# Designing a nanobody against a DUF7726 domain-containing protein

The target is a DUF7726 domain-containing protein from Pleosporineae.

Target sequence: MLGIKTIPAAKKVATATGKDVVPKVDDIKLAGEEDDAVEVYDTCDEIRRKINAFLKKPGVTAAAFCRAISASHHKTPKKISSTQLSAFRSKKGPYAGNTSAVFYGSYVYFEKLRIKEGKPKSKKRQEMEKIHGVRGGVVTDHLMETFICFGNERPSMDSFGRLTIHKK

Starting nanobody, numbered sequentially rather than by an antibody scheme: QVQLQESGGGLVQAGGSLRLSCKASGISLRGLDLTWYRQAPGKERELVALILGEDQIKTVDSVKGRFTISRDNVQNTVYLEMNNLKPEDTAVYYCNADDLESEKEYWGQGTQVTVSS

The two are predicted to dock like this:
Amino acid sequence: MLGIKTIPAAKKVATATGKDVVPKVDDIKLAGEEDDAVEVYDTCDEIRRKINAFLKKPGVTAAAFCRAISASHHKTPKKISSTQLSAFRSKKGPYAGNTSAVFYGSYVYFEKLRIKEGKPKSKKRQEMEKIHGVRGGVVTDHLMETFICFGNERPSMDSFGRLTIHKK
Amino acid sequence: QVQLQESGGGLVQAGGSLRLSCKASGISLRGLDLTWYRQAPGKERELVALILGEDQIKTVDSVKGRFTISRDNVQNTVYLEMNNLKPEDTAVYYCNADDLESEKEYWGQGTQVTVSS
Repeated sequence: MLGIKTIPAAKKVATATGKDVVPKVDDIKLAGEEDDAVEVYDTCDEIRRKINAFLKKPGVTAAAFCRAISASHHKTPKKISSTQLSAFRSKKGPYAGNTSAVFYGSYVYFEKLRIKEGKPKSKKRQEMEKIHGVRGGVVTDHLMETFICFGNERPSMDSFGRLTIHKK
Repeated sequence: QVQLQESGGGLVQAGGSLRLSCKASGISLRGLDLTWYRQAPGKERELVALILGEDQIKTVDSVKGRFTISRDNVQNTVYLEMNNLKPEDTAVYYCNADDLESEKEYWGQGTQVTVSS
């Protein structure tokens, strides 16, 4: 006689298993990773697009993703919180969030994932390499949120993060 | 209701050892991201060591080989074992627990570590 109805521990484990299904990429090595100096060739907006698409996949959780991108920092350990992930995702602009550990960590994770899956560089990625390659990728170590122009100048920025300063 | 309580700090001579403890109440530490930070006077708080969920341990280079983070899920406590202490390790040490699923982060009040030369 089973006098009580028991909820199997497997039922609780089953609801948690989707949180742990984020592909491991530790077997992929990128140039510069040991110094947290992988050259970044996505804008912050492209990384947000990739994050949003990735989090929609079945079995992928924000918690597992935060852990994966924390682990993508090799020189200076980073702990990426849910708040940091949300703050990055809520911004807009090619450089909005460029100094965030979320930006660098996500780029490294997705680049390793691309390589692990055998996928070629996209046309967007190839164009980013052309635009940013001379300076070693998209800047990650200082803010790009403020531009100082003379009063007869106006900046503009395209979706690749290419800055153009125009005279009026 | 949720509390993290650090203990084990104090004054120690250079070359000495301390073990910091961070006891949690009101929440289980199992499966959480656990971090020790430190802050010296006039400096920004810095990460010292972390456990990501159940499996990944990382330590900052300045303490690698000297400090060890661990978790005891039975005692609901995270530890920082500190060996070969140096005066530059002098700081307030804080524990942090991050429950990424609930989007809640918890901090202890800190414990002072002073390493005399």

All structures and binding effects here are computed, and none has been tested experimentally.

## p.Leu100Phe

Leu100, in the binder's CDR3, packs against target Ala63, Cys66, Arg67, Ser81 and Ser82, and makes a backbone hydrogen bond to Ser82. What does an aromatic ring do here?

Prediction: The mutation is predicted to strengthen binding, and this mutant becomes the parent sequence. Phe100 gives up Arg67 and the hydrogen bond but reaches target Ala62. Its broad face probably covers the small helical side chains more fully.

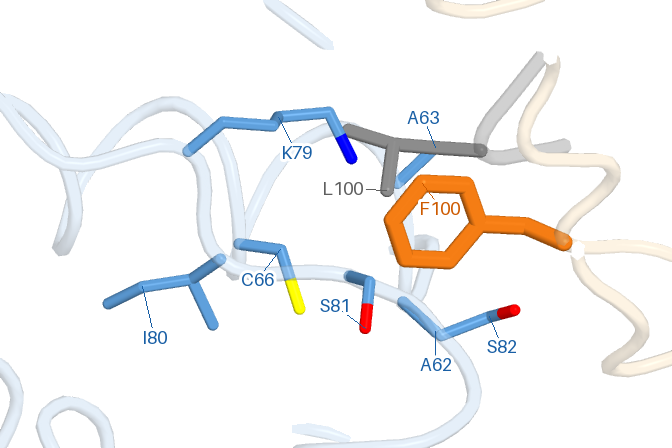
p.Leu100Phe, with the old side chain gray, the new one orange and target residues blue, including Ala62, Ala63, Cys66 and Ser82. Only one of the repeated predictions is pictured each time, with dashes for its possible hydrogen bonds; some don't hold up in repeat predictions, and the text doesn't count them.

## p.Lys104Glu

Binder Lys104, in CDR3, only grazes target Ser82 and Thr83. Does reversing its charge matter?

Prediction: Modeled binding is essentially unchanged, and the parent sequence stays. Glu104 is equally peripheral, which may explain the tolerance.

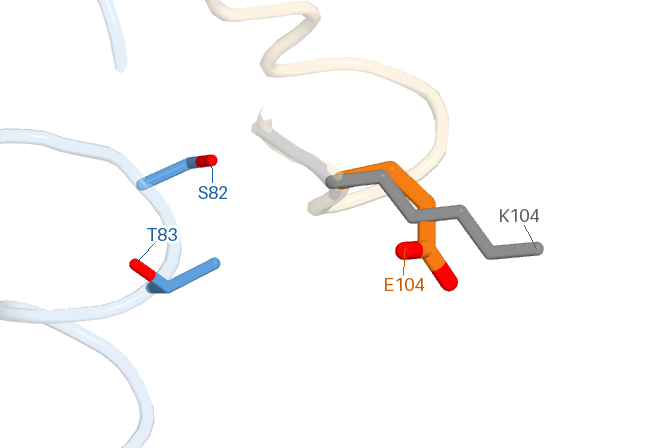
p.Lys104Glu beside target Ser82 and Thr83.

## p.Leu52Trp

In CDR2, binder Leu52 rests against target Arg67 and Lys79. How does a much larger side chain fare?

Prediction: Trp52 is predicted to strengthen binding and joins Phe100 in the parent sequence. It keeps both contacts and adds target Ser70, although binder Asp33 loses its salt bridge to Arg67. The indole plausibly offers more surface to the long arginine and lysine side chains.

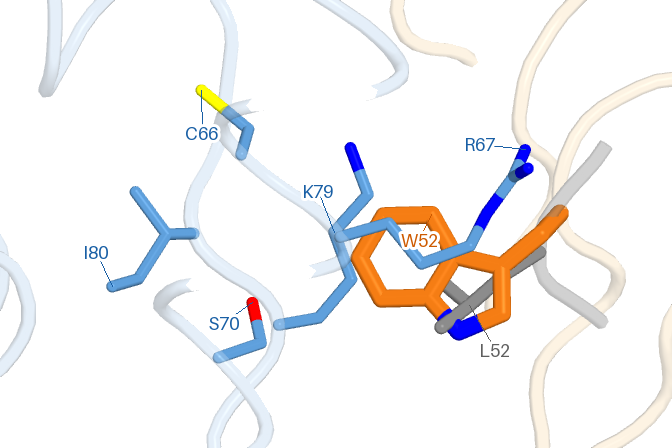
p.Leu52Trp with target Arg67, Ser70 and Lys79.

## p.Gln56Tyr

Binder Gln56, also in CDR2, hydrogen-bonds to target Arg67. What follows if tyrosine takes its place?

Prediction: This mutant is predicted to weaken binding and is set aside. Tyr56 finds no stable partner, and binder Leu50 loses target Lys79 as Leu47 shifts its contacts. The bulky ring may disturb neighboring packing.

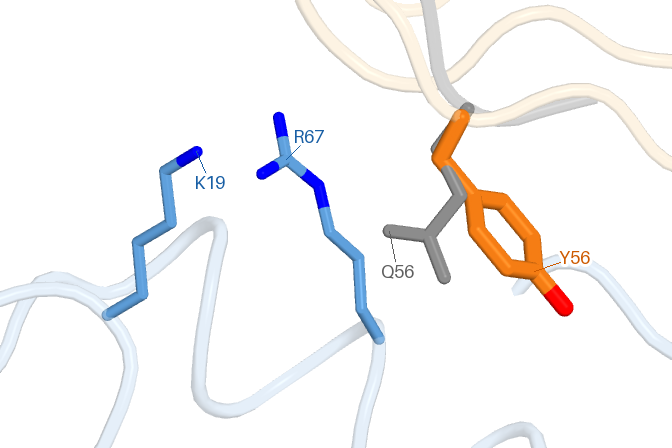
p.Gln56Tyr with target Lys19 and Arg67.

## p.Phe100Leu

Binder Phe100 covers target Ala62, Ala63, Cys66, Ser81 and Ser82. With Trp52 present, what does returning to leucine do?

Prediction: The reversion is predicted to weaken binding sharply, so Phe100 stays. Leucine misses Ala62 and Ser81, and binder Glu105 stops packing on target Ser81 and Thr83. The ring may help seat the surrounding loop.

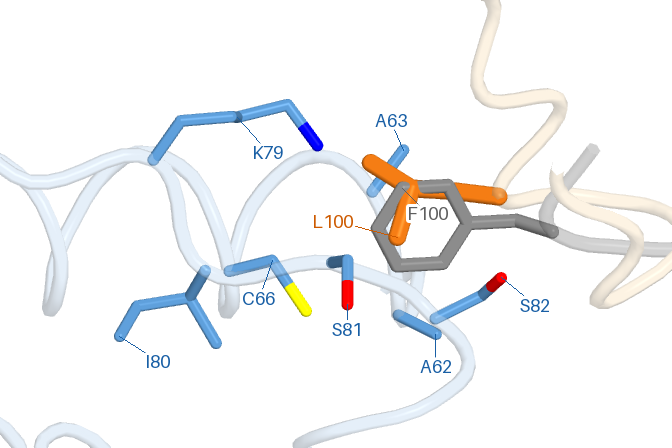
p.Phe100Leu with target Ala62, Ala63, Cys66, Ser81 and Ser82.

## p.Glu103His

Binder Glu103, in CDR3, makes only glancing contact with target Ser82, Thr83 and Ser86. What is the effect of histidine?

Prediction: It is predicted to weaken binding greatly and is not kept. His103 touches the same residues just as lightly, while binder Glu105 loses its packing on Ser81. These small changes do not explain so large an effect.

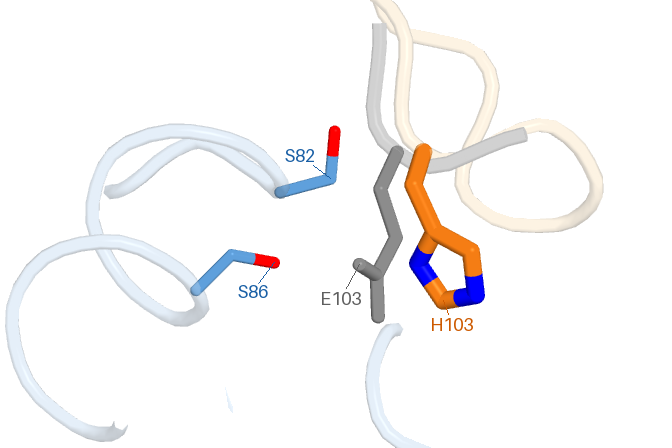
p.Glu103His near target Ser82 and Ser86.

## p.Glu105Ile

Binder Glu105, in CDR3, packs against and hydrogen-bonds to target Ser81 and Thr83. How does a hydrophobic replacement compare?

Prediction: Isoleucine is predicted to weaken binding, leaving the parent sequence in place. Only the packing on Thr83 survives. The two target hydroxyl groups likely favor a carboxylate that can accept their hydrogen bonds.

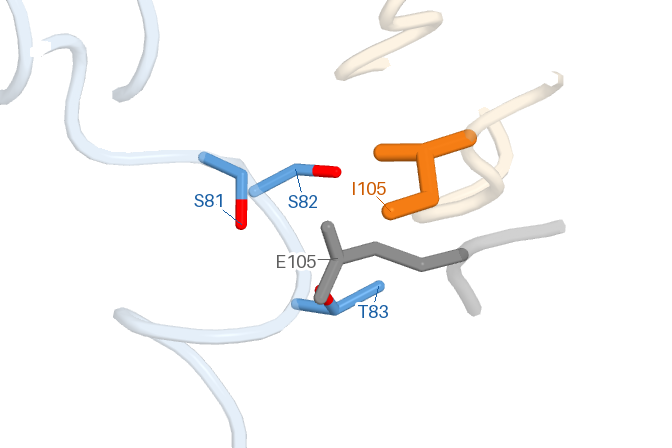
p.Glu105Ile with target Ser81, Ser82 and Thr83.

## p.Asp98Thr

In CDR3, binder Asp98 forms a salt bridge with target Lys79, packs on Ser81 and Ser82, and hydrogen-bonds to Ser82's backbone and side chain. What happens with a small, neutral polar residue?

Prediction: Threonine is predicted to weaken binding severely and is discarded. Thr98 holds no steady target contact, and the nanobody adopts a different pose. The aspartate's charge and hydrogen bonds probably anchor the original orientation.

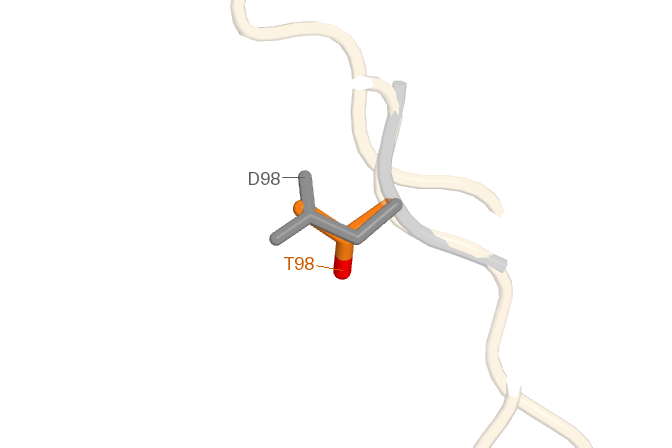
p.Asp98Thr, with the old binder laid onto the new pose and no target residue near enough to draw.

## p.Thr35Leu

Binder Thr35, in CDR1, just brushes target Lys79. What does a longer, nonpolar side chain change?

Prediction: Computed binding stays about level, so Thr35 remains. Leu35 does pack on Lys79, and binder Asp55 gains a salt bridge to target Arg67. Added contacts evidently need not yield a predicted gain.

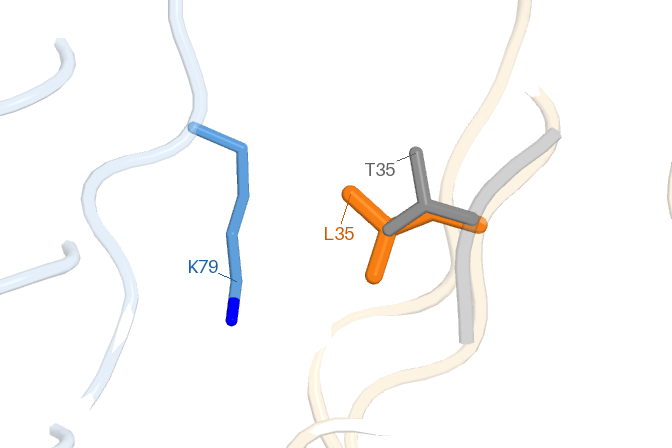
p.Thr35Leu beside target Lys79.

## p.Gln56Asn

Binder Gln56 reaches target Arg67 with a hydrogen bond. What if its side chain is one carbon shorter?

Prediction: Little change in binding is expected, and the parent sequence is retained. Asn56 has no lasting target contact, while binder Asp33 regains its salt bridge to Arg67. The hydrogen bond seems dispensable, so its loss alone is unlikely to explain the tyrosine result.

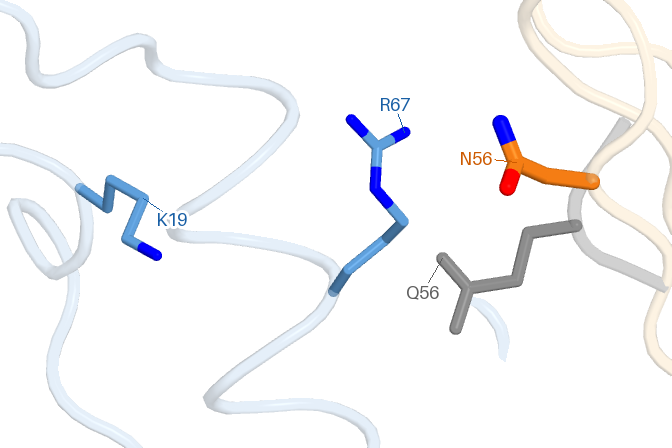
p.Gln56Asn with target Lys19 and Arg67.

## p.Phe100Gln

Binder Phe100 spans target Ala62, Ala63, Cys66, Ser81 and Ser82. How does a flexible amide perform there?

Prediction: Glutamine is predicted to weaken binding markedly and is dropped. Gln100 packs only on Ala63, and binder Glu105 no longer packs on Ser81. A polar chain is probably a poor cover for this largely nonpolar patch.

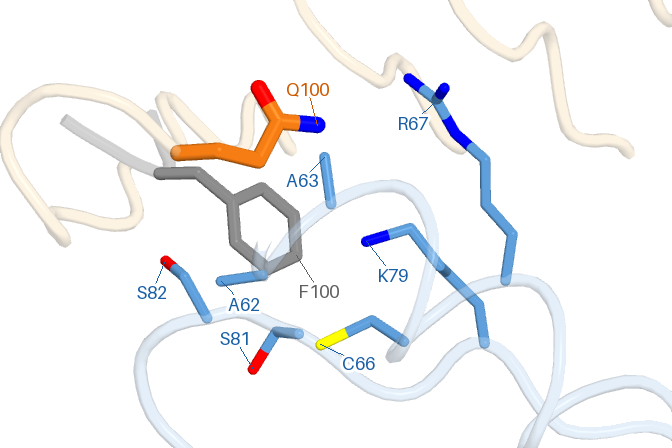
p.Phe100Gln with target Ala62, Ala63, Cys66, Ser81 and Ser82.

## p.Asp99His

Binder Asp99, in CDR3, lies in marginal contact with target Ser82. Does swapping it for histidine make a difference?

Prediction: The model shows no appreciable change in binding, and Asp99 stays. His99 is similarly remote. Unlike its neighbor Asp98, this aspartate appears to contribute little.

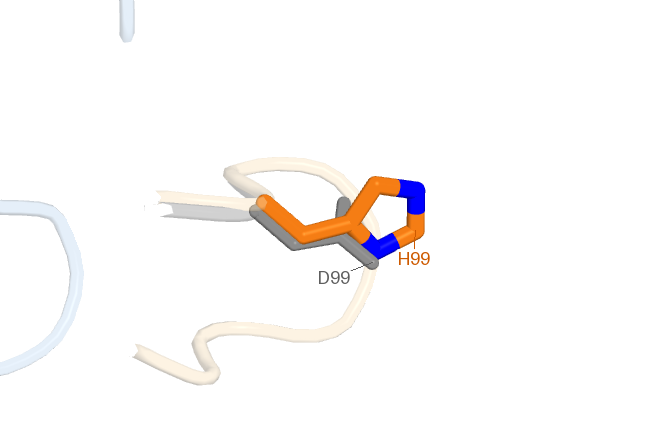
p.Asp99His, with no target residue close enough to be drawn.

## p.Leu50Val

Binder Leu50, in CDR2, packs against target Lys79. What comes of a shorter, branched side chain?

Prediction: This mutation is predicted to strengthen binding and enters the parent sequence alongside Trp52 and Phe100. Val50 keeps Lys79, and framework Leu47 picks up target Lys78. The smaller residue may let the target loop settle better, but that new contact also appears in poorer mutants and cannot explain the gain alone.

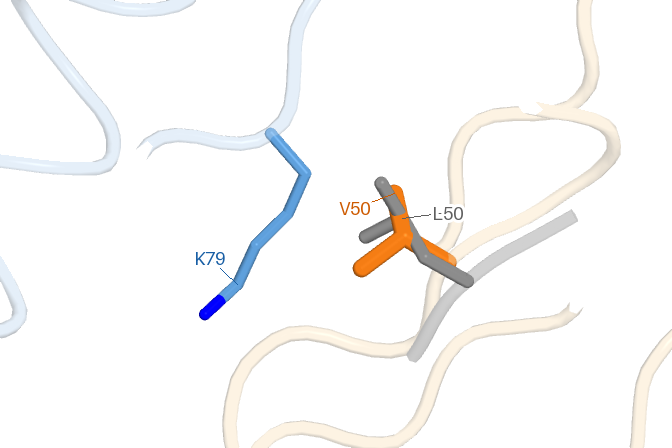
p.Leu50Val beside target Lys79.

## p.Phe100Leu with Val50 present

Binder Phe100 still contacts target Ala62, Ala63, Cys66, Ser81 and Ser82. How does leucine compare in the updated parent sequence?

Prediction: Once more it is predicted to weaken binding sharply, and Phe100 is kept. Ala62 and Ser81 again go uncovered, and binder Glu105 loses its packing on Ser81 and Thr83. The repetition suggests that the ring supports its neighbors with either residue at position 50.

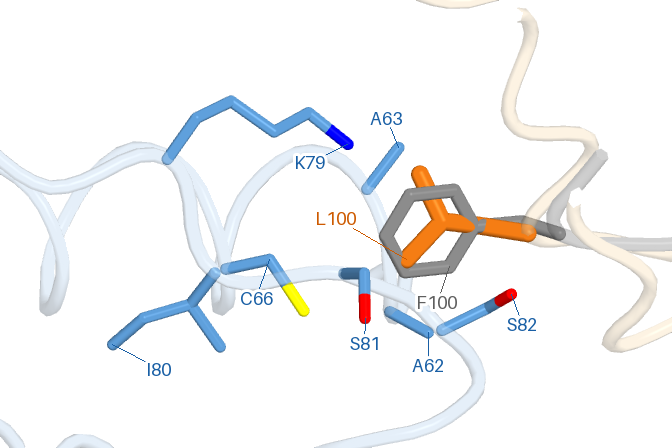
p.Phe100Leu in the Val50 binder, with target Ala62, Ala63, Cys66, Ser81 and Ser82.

## p.Gln56Asp

Binder Gln56 now both packs on and hydrogen-bonds to target Arg67. What does a negative charge do here?

Prediction: Predicted binding holds roughly steady, so the parent sequence is unchanged. Asp56 packs on Arg67 and forms a salt bridge with it. The cost of stripping water from the charges may offset their attraction.

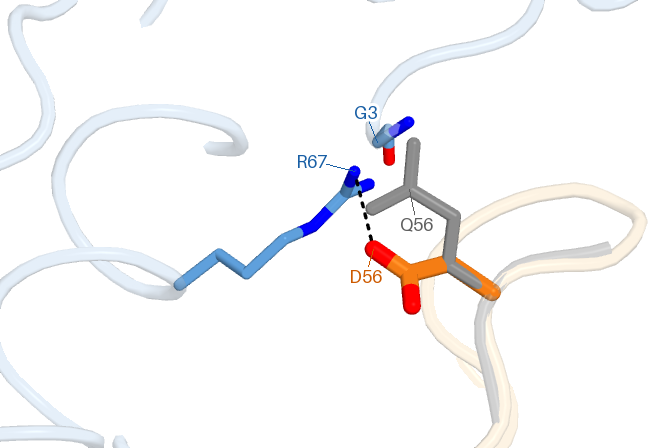
p.Gln56Asp with target Gly3 and Arg67, the old binder laid onto the new pose.

## p.Glu105Tyr

Binder Glu105 holds target Ser81 and Thr83 through packing and hydrogen bonds. How does a ring bearing a hydroxyl compare?

Prediction: Tyrosine is predicted to weaken binding substantially and is not adopted. Tyr105 merely packs on Ser81, and binder Asp98 loses its packing on Ser82. Like isoleucine, it makes neither hydrogen bond, and its bulk may also unsettle the loop.

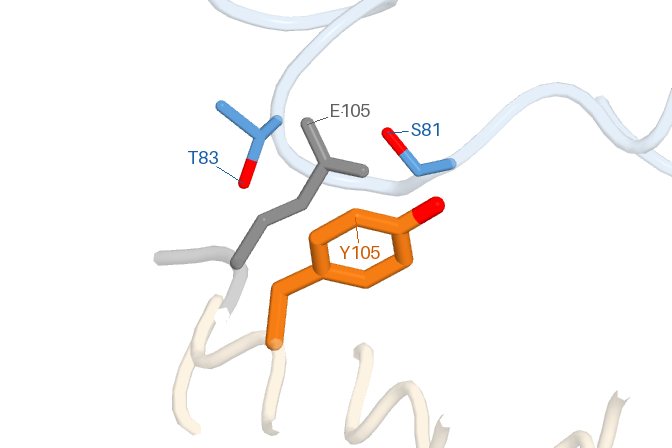
p.Glu105Tyr with target Ser81 and Thr83.

## p.Asp98Tyr

Binder Asp98 pairs with target Lys79, packs on Ser81 and Ser82, and hydrogen-bonds to Ser82. What happens when it becomes aromatic?

Prediction: The mutant is predicted to weaken binding severely, and Asp98 stays. The pose changes, with Tyr98 hydrogen-bonding to the backbone of target Ala53 and packing on target Lys56 and Lys57. As with threonine, removing the carboxylate seems to release the anchor.

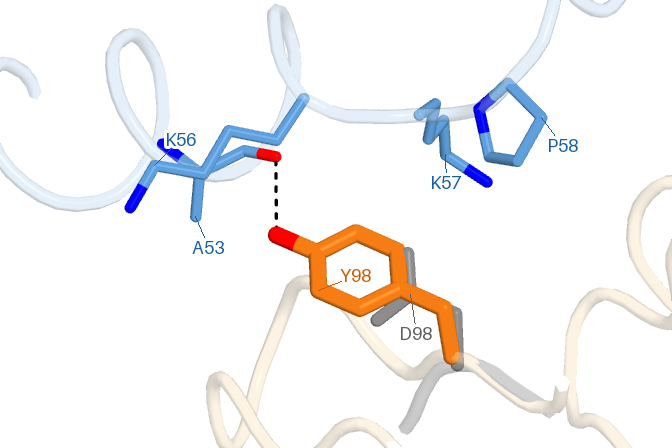
p.Asp98Tyr with target Ala53, Lys56, Lys57 and Pro58, the old binder laid onto the new pose.

## The final design

The best design carries p.Leu50Val/p.Leu52Trp/p.Leu100Phe. Together these mutations are predicted to strengthen binding greatly over the starting nanobody, with a confidently modeled interface.

Final sequence: QVQLQESGGGLVQAGGSLRLSCKASGISLRGLDLTWYRQAPGKERELVAVIWGEDQIKTVDSVKGRFTISRDNVQNTVYLEMNNLKPEDTAVYYCNADDFESEKEYWGQGTQVTVSS

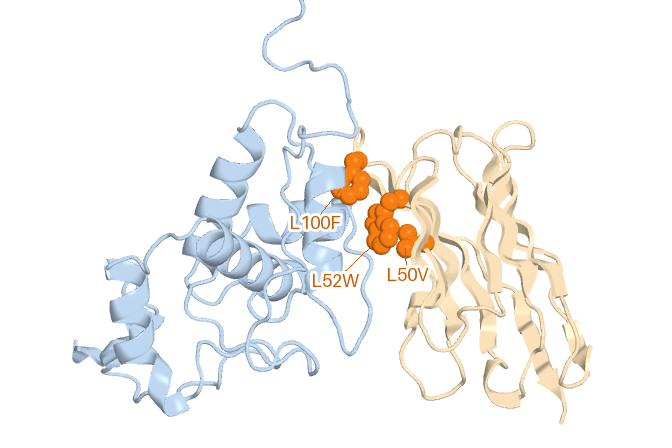
The whole final complex, with the target pale blue, the binder pale orange and the side chains that differ from the start as orange spheres.

## What this target wants from a binder

The predictions favor an aromatic ring at binder position 100 over the target's helical Ala62, Ala63 and Cys66, and tryptophan at 52 against target Arg67 and Lys79. Along the target's Pro77 to Ser81 loop, they favor compact valine at binder position 50, with framework Leu47 and Val60 packing nearby.

The favored polar contacts come from acidic binder residues: Asp98 to target Lys79 and Ser82, and Glu105 to target Ser81 and Thr83. Binder Asp33 also pairs with Lys79, though its importance is untested.

Binder positions 35, 99 and 104 tolerate the replacements tried, and 56 accepts small polar residues. The predictions argue against tyrosine at 56, leucine or glutamine at 100, removing the carboxylate at 98 or 105, and histidine at 103, despite that position's faint contact with the target.